Mutations in a minibinder designed against a STAS/SEC14 domain-containing protein

The target is a STAS/SEC14 domain-containing protein from Bacteroidota, possibly a single domain of it. The site is largely helical, with adjoining loops and strands.

Target sequence: MKMYQNDHVVVAVEYHAHLLQQVWQGLPSSENYREASLVSLQLAEKHHLSRWLIDQQQLRQFNPMDLQWFTQQWLPEAIYRLPARVRIAVVLTDLNQFNKLGSDLVLRAAFDMNPAIASRYFLDTASARAWLSTPHPSP

Starting minibinder, 72 residues: NQQEGFPNPDLSPEEKEKIIKKLRKQLRKFFKYYKKQNGGQKKILDKFEKKLFKELDEDEDEEERRDRRRRQ

This is the structural model for those sequences.
């Protein structure tokens, strides 16, 4: 179910799977990036969405000021408000290797704050969804 | 964890090395552009640039470790 949309992202929820999906495109403005990020946090907290599918295949480039805001402001709130065992699948192709550097920084910061977070990269959404659907291994 | 390295497992070591070299050039151009556009925020951009180059250096170090293992 599509829950939020702007010119650069569609945010959808699959309640039965506890899944939040973001499909990014183009060059997001700071306003659109930060609003979508905050909406996603609100939805994930309200509906206990522990499985995140972040599709960046059509994302042209991140804004470094927005990633700085994300790691310094958004992530600490998300770690506090969301379930402890979150899985994050990021979809990008070989053509998106530059954008992967931004995601690497964000995911490392998230893991440093909560080592129970699991994250993985995929070349397509089908593989990402399959991994998100597997049972989480117990420690 | 699964968050480091290259998404495509079929890339050769030579292909990965070329990608890393290209990414270094892209990072330098990227930060040159954003520092020009956001001159009042140079300190923040310098810190972020250092973090991203650190991520790229870690990818390169991981590939060097994998190459040593293959050769031994």
């Amino acid at each position: 179910m599509k829950m939020y949309q702007n010119d650069h992202v569609v945010v959808a929820v699959e309640y039965h799977a506890h899944l939040l999906q973001q499909v990014w495109q183009g060059l997001p403005s700071s306003e659109n990036y930060r609003e979508a990020s905050l909406v996603s946090l609100q939805l994930a907290e309200k509906h206990h969405l522990s499985r995140w599918l972040i599709d960046q295949q059509q994302l042209r480039q991140f804004n470094p000021m927005d990633l700085q805001w994300f790691t310094q402001q958004w992530l600490p709130e998300a770690i506090y408000r969301l379930p402890a065992r979150v899985r994050i699948a990021v979809v990008l192709t070989d053509l998106n290797q530059f954008n992967k550097l931004g995601s690497d920084l964000v995911l490392r910061a998230a893991f440093d704050m909560n080592p129970a977070i699991a994250s993985r990269y995929f070349l397509d959404t089908a593989s990402a969804r399959a991994w998100l659907s597997t049972p989480h291994p117990s420690p | 964890n699964q968050q480091e390295g290259f998404p495509n497992p079929d890339l050769s070591p030579e292909e990965k090395e070329k990608i890393i070299k290209k990414l270094r050039k892209q990072l330098r151009k990227f930060f040159k552009y954003y520092k020009k556009q956001n001159g009042g925020q140079k300190k923040i951009l310098d810190k972020f640039e250092k973090k991203l180059f650190k991520e790229l250096d870690e990818d390169e170090d991981e590939e060097e470790r994998r190459d040593r293992r293959r050769r031994q």

All structures and binding outcomes here are computational predictions, and none has been measured.

The binder's two helices initially cover a nonpolar surface that includes target Phe62, Pro64, Phe98, Leu101 and Leu105. The second helix also passes target Asp104 and Arg108, while the N-terminal loop runs near target Lys100 and Tyr121. Each mutant is made from the best design so far and compared with it.

The first mutant combines proline 7 to leucine with glutamate 55 to isoleucine, and its predicted binding is stronger than that of the starting design. Glu55 forms a salt bridge with target Arg108 but lies near the like-charged Asp104. Isoleucine packs against both, keeps Leu105 and reaches Leu101, while binder Leu7 gives up proline's packing against target Lys100 and Tyr121 and only grazes Gln97. Relief of repulsion may help, although neither mutation is tested alone. Both are carried forward.

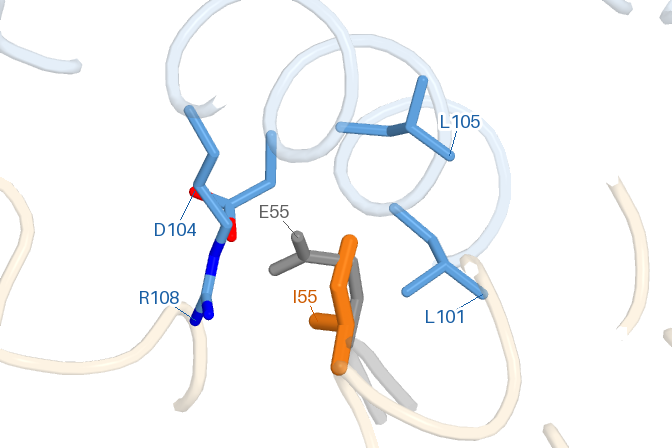
Glutamate 55 (gray) to isoleucine (orange), with target Leu101, Asp104, Leu105 and Arg108 in blue. Only one of the repeated predictions is pictured each time, with dashes for its possible hydrogen bonds; the text goes by what most predictions agree on, which may be fewer bonds.

Changing phenylalanine 6 to isoleucine and leucine 23 to phenylalanine is predicted to make the binder hold far less tightly. The original residues cover target Gln97, Phe98, Lys100, Leu101 and Asp104. The mutant cannot be placed reliably, so a poorer fit at either position is only an inference.

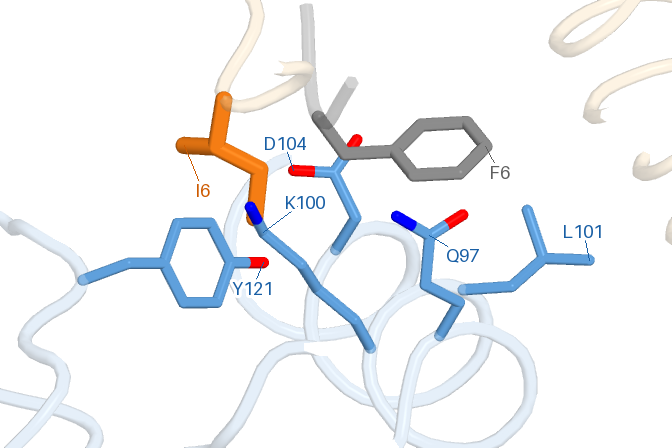
Phenylalanine 6 to isoleucine, overlaid on the earlier pose near target Lys100, Leu101 and Asp104.

The asparagine 8 to arginine mutant is expected to be about as effective a binder as the best design so far. Arginine turns a marginal contact with target Asp94 into a salt bridge, while binder Ile55 loses target Leu101. The new charge pair brings no net benefit, and Asn8 stays.

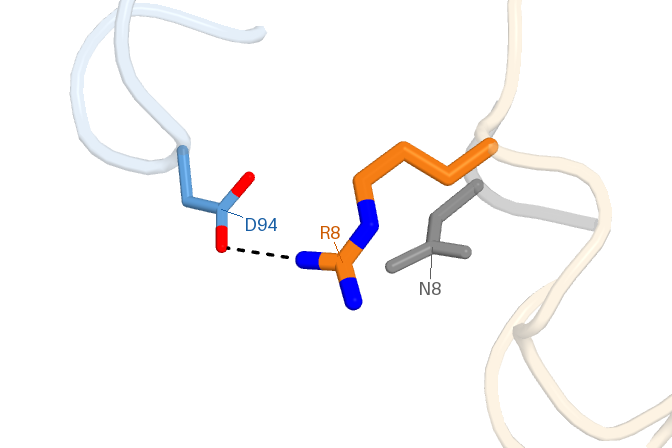
Asparagine 8 to arginine beside target Asp94.

Following the mutation of glutamate 58 to aspartate, modelled binding is about as strong as before. The shorter acid, on the binder's second helix, still pairs with target Arg108, suggesting that either length serves. Glu58 is retained.

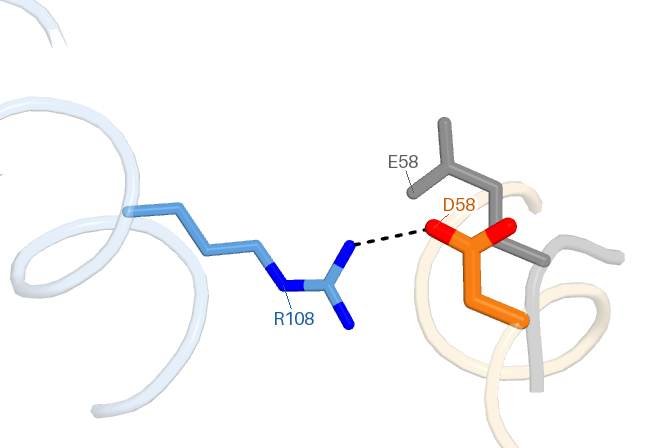
Glutamate 58 to aspartate beside target Arg108.

The binder bearing glutamine 2 to serine and phenylalanine 30 to glutamine is predicted to engage the target far less tightly. Ser2 gives up target Leu107 and Arg108. Gln30, on the binder's first helix, hydrogen bonds to target Gln61 and keeps Phe98, but loses the ring's packing against Phe62 and Pro64. A polar amide probably covers this patch poorly, though either mutation could be responsible.

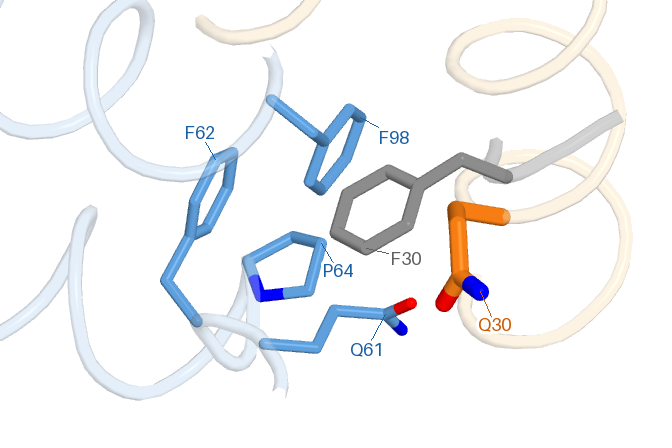
Phenylalanine 30 to glutamine among target Gln61, Phe62, Pro64 and Phe98.

Introduced together, leucine 23 to valine and leucine 45 to tyrosine greatly impair predicted binding. Leu23 rests on target Gln97 and Phe98, and Leu45 on target Pro64 and Met65. Valine may be too short or tyrosine too bulky, but the mutant yields no dependable complex to inspect.

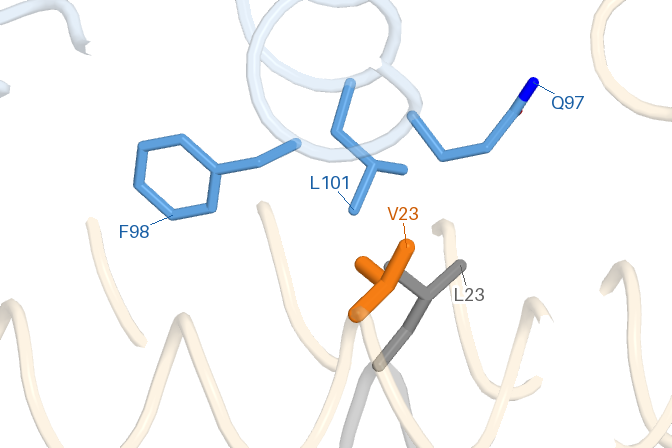
Leucine 23 to valine near target Gln97, Phe98 and Leu101.

For asparagine 8 to histidine, computed binding is on par with that of the best design so far. The faint contact with target Asp94 disappears, suggesting that this loop position contributes little. Asn8 again stays.

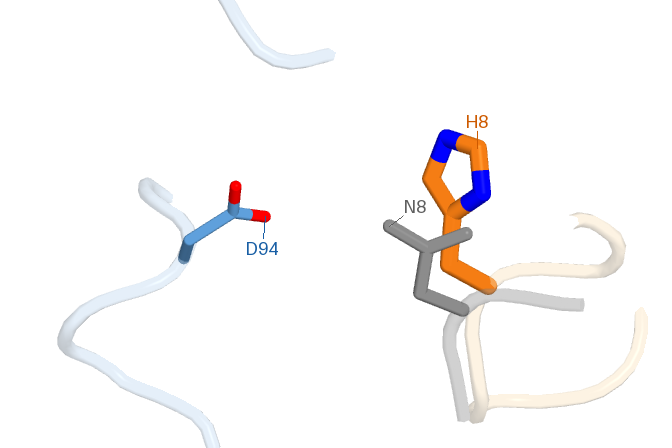
Asparagine 8 to histidine near target Asp94.

Changing tyrosine 34 to serine and leucine 45 to tryptophan is expected to loosen the binder's hold greatly. Both original residues touch target Pro64, and the mutant has no trustworthy placement. Serine removes a ring and tryptophan may crowd the site, but their effects cannot be separated.

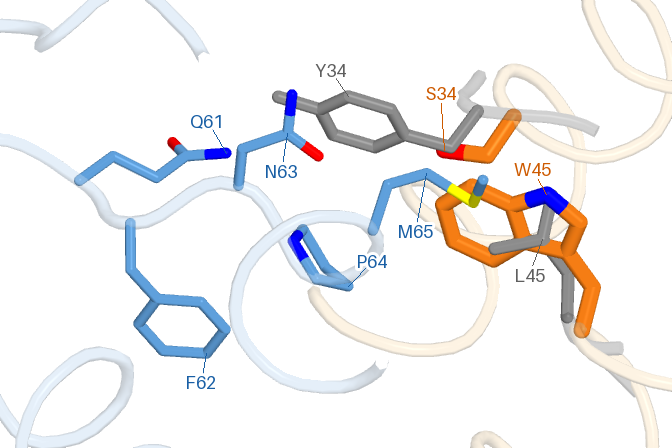
Tyrosine 34 to serine and leucine 45 to tryptophan around target Asn63, Pro64 and Met65.

The aspartate 59 to histidine mutant is predicted to be a far stronger binder. It exchanges a salt bridge with target Arg108 for a hydrogen bond to target Asp104, plausibly a better neighbor for histidine than for another acid. Elsewhere, binder Gln3 gains hydrogen bonds to the backbone of target Leu92 and Phe122, which may also contribute. His59 is carried forward.

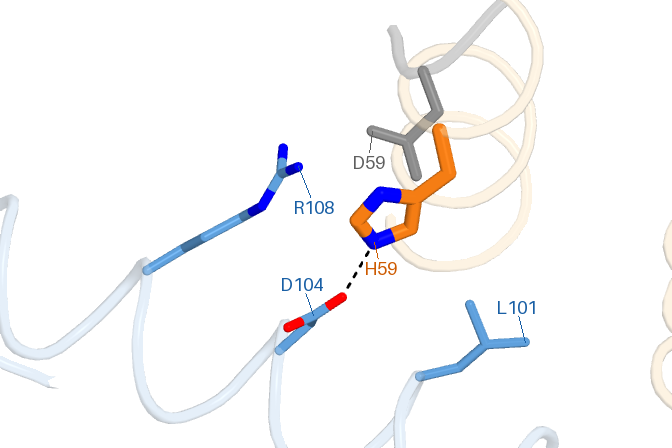
Aspartate 59 to histidine with target Leu101, Asp104 and Arg108.

After the mutation of leucine 7 to aspartate, modelled binding is far weaker. In the best design so far, Leu7 packs against target Gln97, whereas aspartate merely brushes Lys100. Binder Asn1 and Gln2 also lose hydrogen bonds to target Asp124 and Arg120, so a charge here may unsettle the loop.

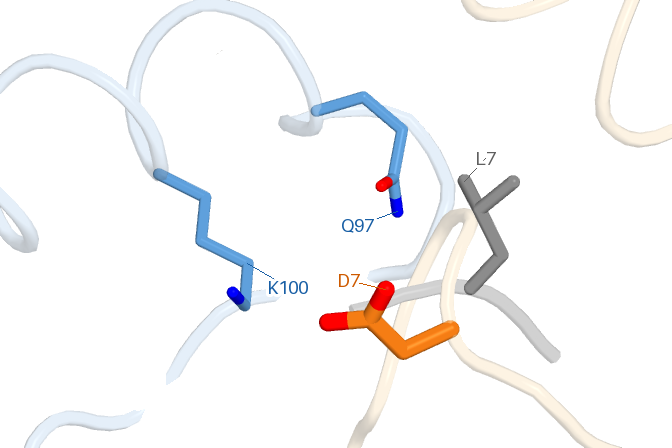
Leucine 7 to aspartate near target Gln97 and Lys100.

The binder bearing leucine 52 to threonine is computed to engage the target much less tightly. Leucine fits among target Phe62, Leu101 and Leu105, while threonine only skims the leucines. The shorter, more polar side chain probably leaves this hydrophobic patch underfilled.

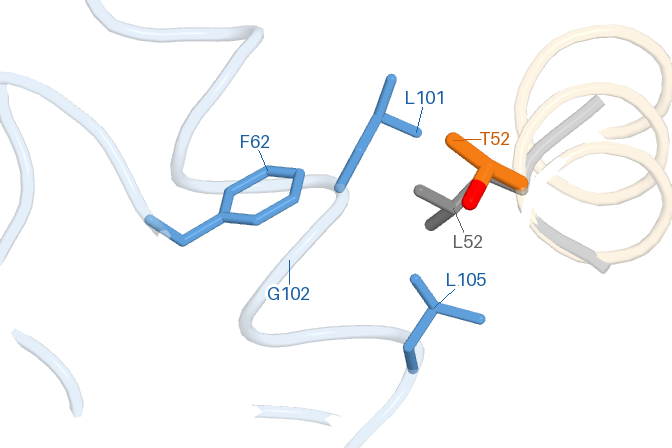
Leucine 52 to threonine among target Phe62, Leu101 and Leu105.

When introduced into the binder, glutamine 3 to valine has essentially no effect on predicted binding. The side-chain hydrogen bonds to target Leu92, Lys100 and Phe122 vanish, but backbone pairing with Tyr121 and packing from Tyr121 to Leu123 persist and apparently suffice. Gln3 is retained.

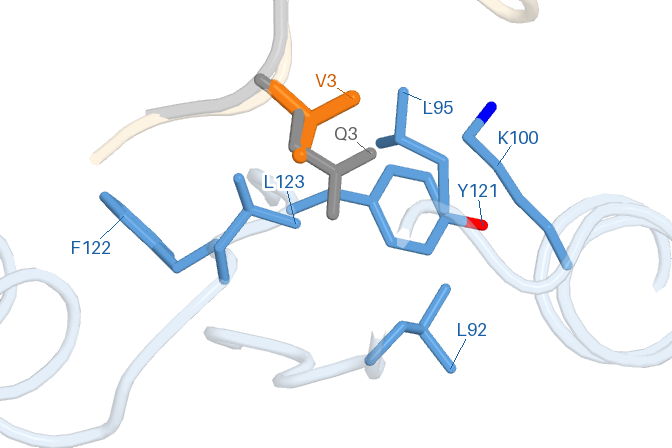
Glutamine 3 to valine beside target Tyr121, Phe122 and Leu123.

For glutamate 58 to tryptophan, predicted binding is weaker than that of the best design so far. The ring lies against target Arg108 but cannot replace the salt bridge, and binder Gln3 loses contacts as well. Since aspartate is tolerated here, negative charge seems to be the useful feature.

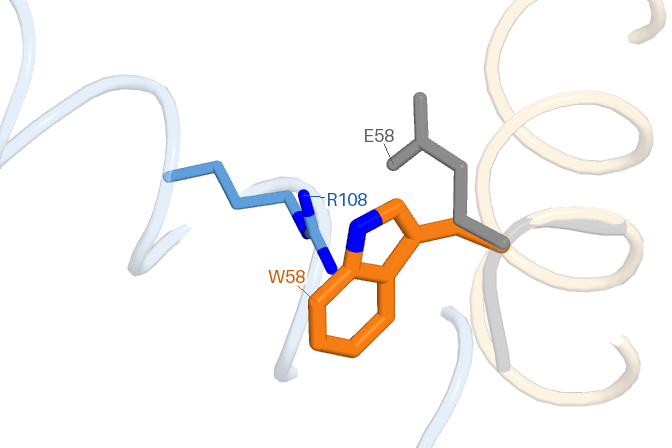
Glutamate 58 to tryptophan beside target Arg108.

Changing tyrosine 34 to threonine is expected to make the binder hold less tightly. Tyrosine covers target Asn63 and Pro64, while threonine scarcely reaches Pro64, probably because it is too short. Binder Gln3 again loses its bonds to target Leu92 and Phe122.

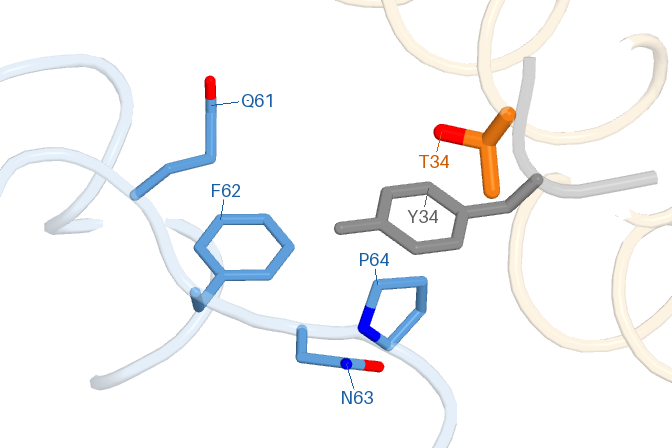
Tyrosine 34 to threonine near target Asn63 and Pro64.

The glutamine 3 to leucine mutant is modelled as a roughly equal binder. Like valine, leucine keeps the backbone bond to target Tyr121 and packs against Tyr121 and Leu123, further evidence that the amide is dispensable. The mutation is not adopted.

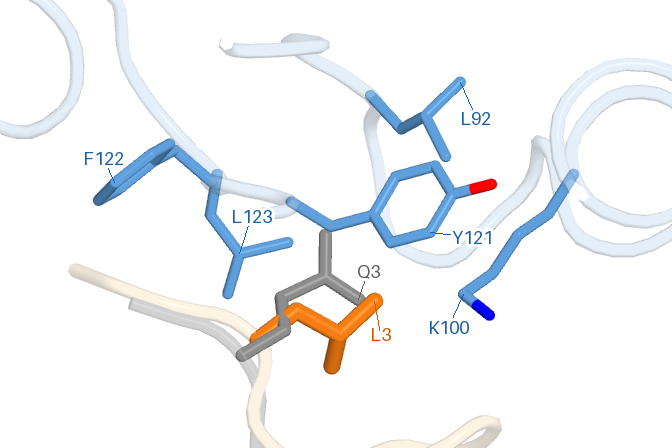
Glutamine 3 to leucine beside target Lys100, Tyr121 and Leu123.

Following the mutation of leucine 56 to glycine, the binder is predicted to bind far more weakly. Leu56 lies against target Leu101, and the mutant's position on the target is uncertain. Glycine has no side chain to cover that leucine and tends to destabilize helices, so lost packing and a looser second helix are both plausible causes. Leu56 stays.

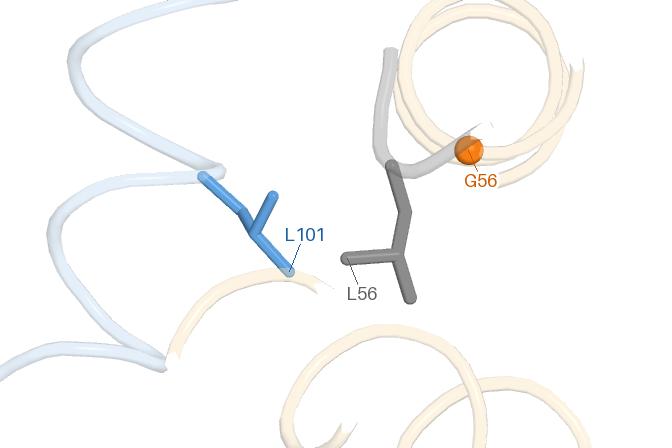
Leucine 56 to glycine, overlaid on the earlier pose beside target Leu101.

The binder bearing glutamine 2 to proline is expected to engage the target about as tightly as the best design so far does. Proline loses the hydrogen bond to target Arg120 but still lies against Arg120 and Phe122, so packing may be enough here. Gln2 stays.

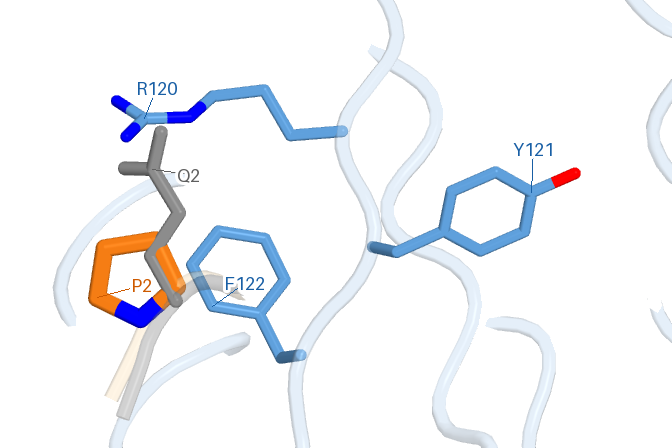
Glutamine 2 to proline beside target Arg120 and Phe122.

When introduced into the second helix, phenylalanine 48 to leucine improves predicted binding. The ring touches target Leu67, Gln68 and Leu105, whereas leucine settles against target Pro64, and binder Ile44 gains contact with target Met65. The smaller side chain may let the helix seat more comfortably, although the contacts alone do not clearly explain the gain. Leu48 is carried forward.

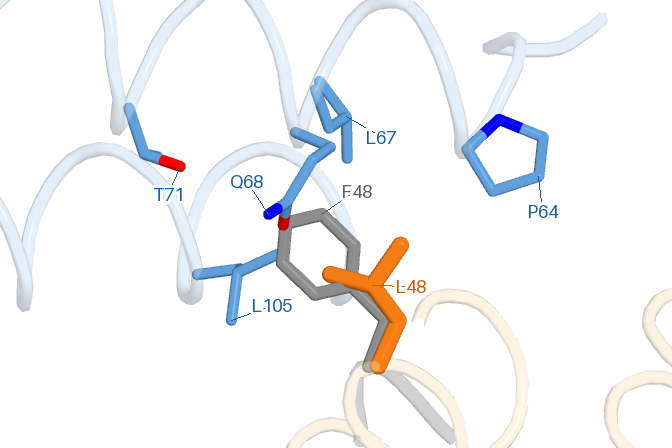
Phenylalanine 48 to leucine among target Pro64, Leu67, Gln68 and Leu105.

For phenylalanine 31 to tyrosine, computed binding is far weaker than that of the best design so far. Phe31, on the binder's first helix, rests against target Pro64, while tyrosine keeps no consistent contact with the target. Binder Asn1 also loses its bonds to target Leu123 and Asp124. The only chemical difference is a hydroxyl group, which may be hard to accommodate in a snug, nonpolar space. Phe31 is retained.

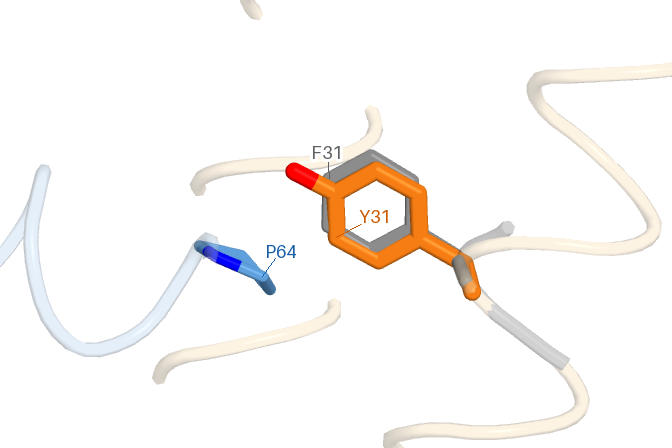
Phenylalanine 31 to tyrosine near target Pro64.

The best design overall carries proline 7 to leucine, phenylalanine 48 to leucine, glutamate 55 to isoleucine and aspartate 59 to histidine. It is predicted to bind far more strongly than the starting design, and its interface is modelled with confidence.

Final sequence: NQQEGFLNPDLSPEEKEKIIKKLRKQLRKFFKYYKKQNGGQKKILDKLEKKLFKILDEHEDEEERRDRRRRQ

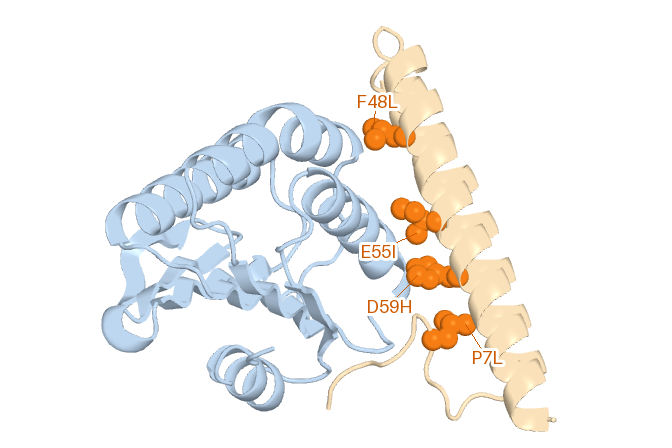
The final complex, with the target in pale blue, the binder in pale orange and the side chains that differ from the start as orange spheres.

The predictions favor a binder that covers target Phe62, Pro64, Phe98, Leu101 and Leu105 with nonpolar side chains of fitting size. Single mutations support leucine at binder positions 48, 52 and 56, phenylalanine at 31 and tyrosine at 34. Binder Phe6, Leu23, Phe30 and Leu45 also appear worth keeping, although the evidence for them comes only from double mutants. Small or polar replacements on this face are best avoided, and extra bulk is not reliably helpful.

Beside target Asp104 and Arg108, the predictions favor histidine over aspartate at binder position 59, an acid over tryptophan at 58 and, less certainly, isoleucine at 55. In the binder's N-terminal loop, they favor leucine over aspartate at position 7. Positions 2, 3 and 8 are more permissive, with each tolerated side chain at 3 preserving the backbone pairing with target Tyr121.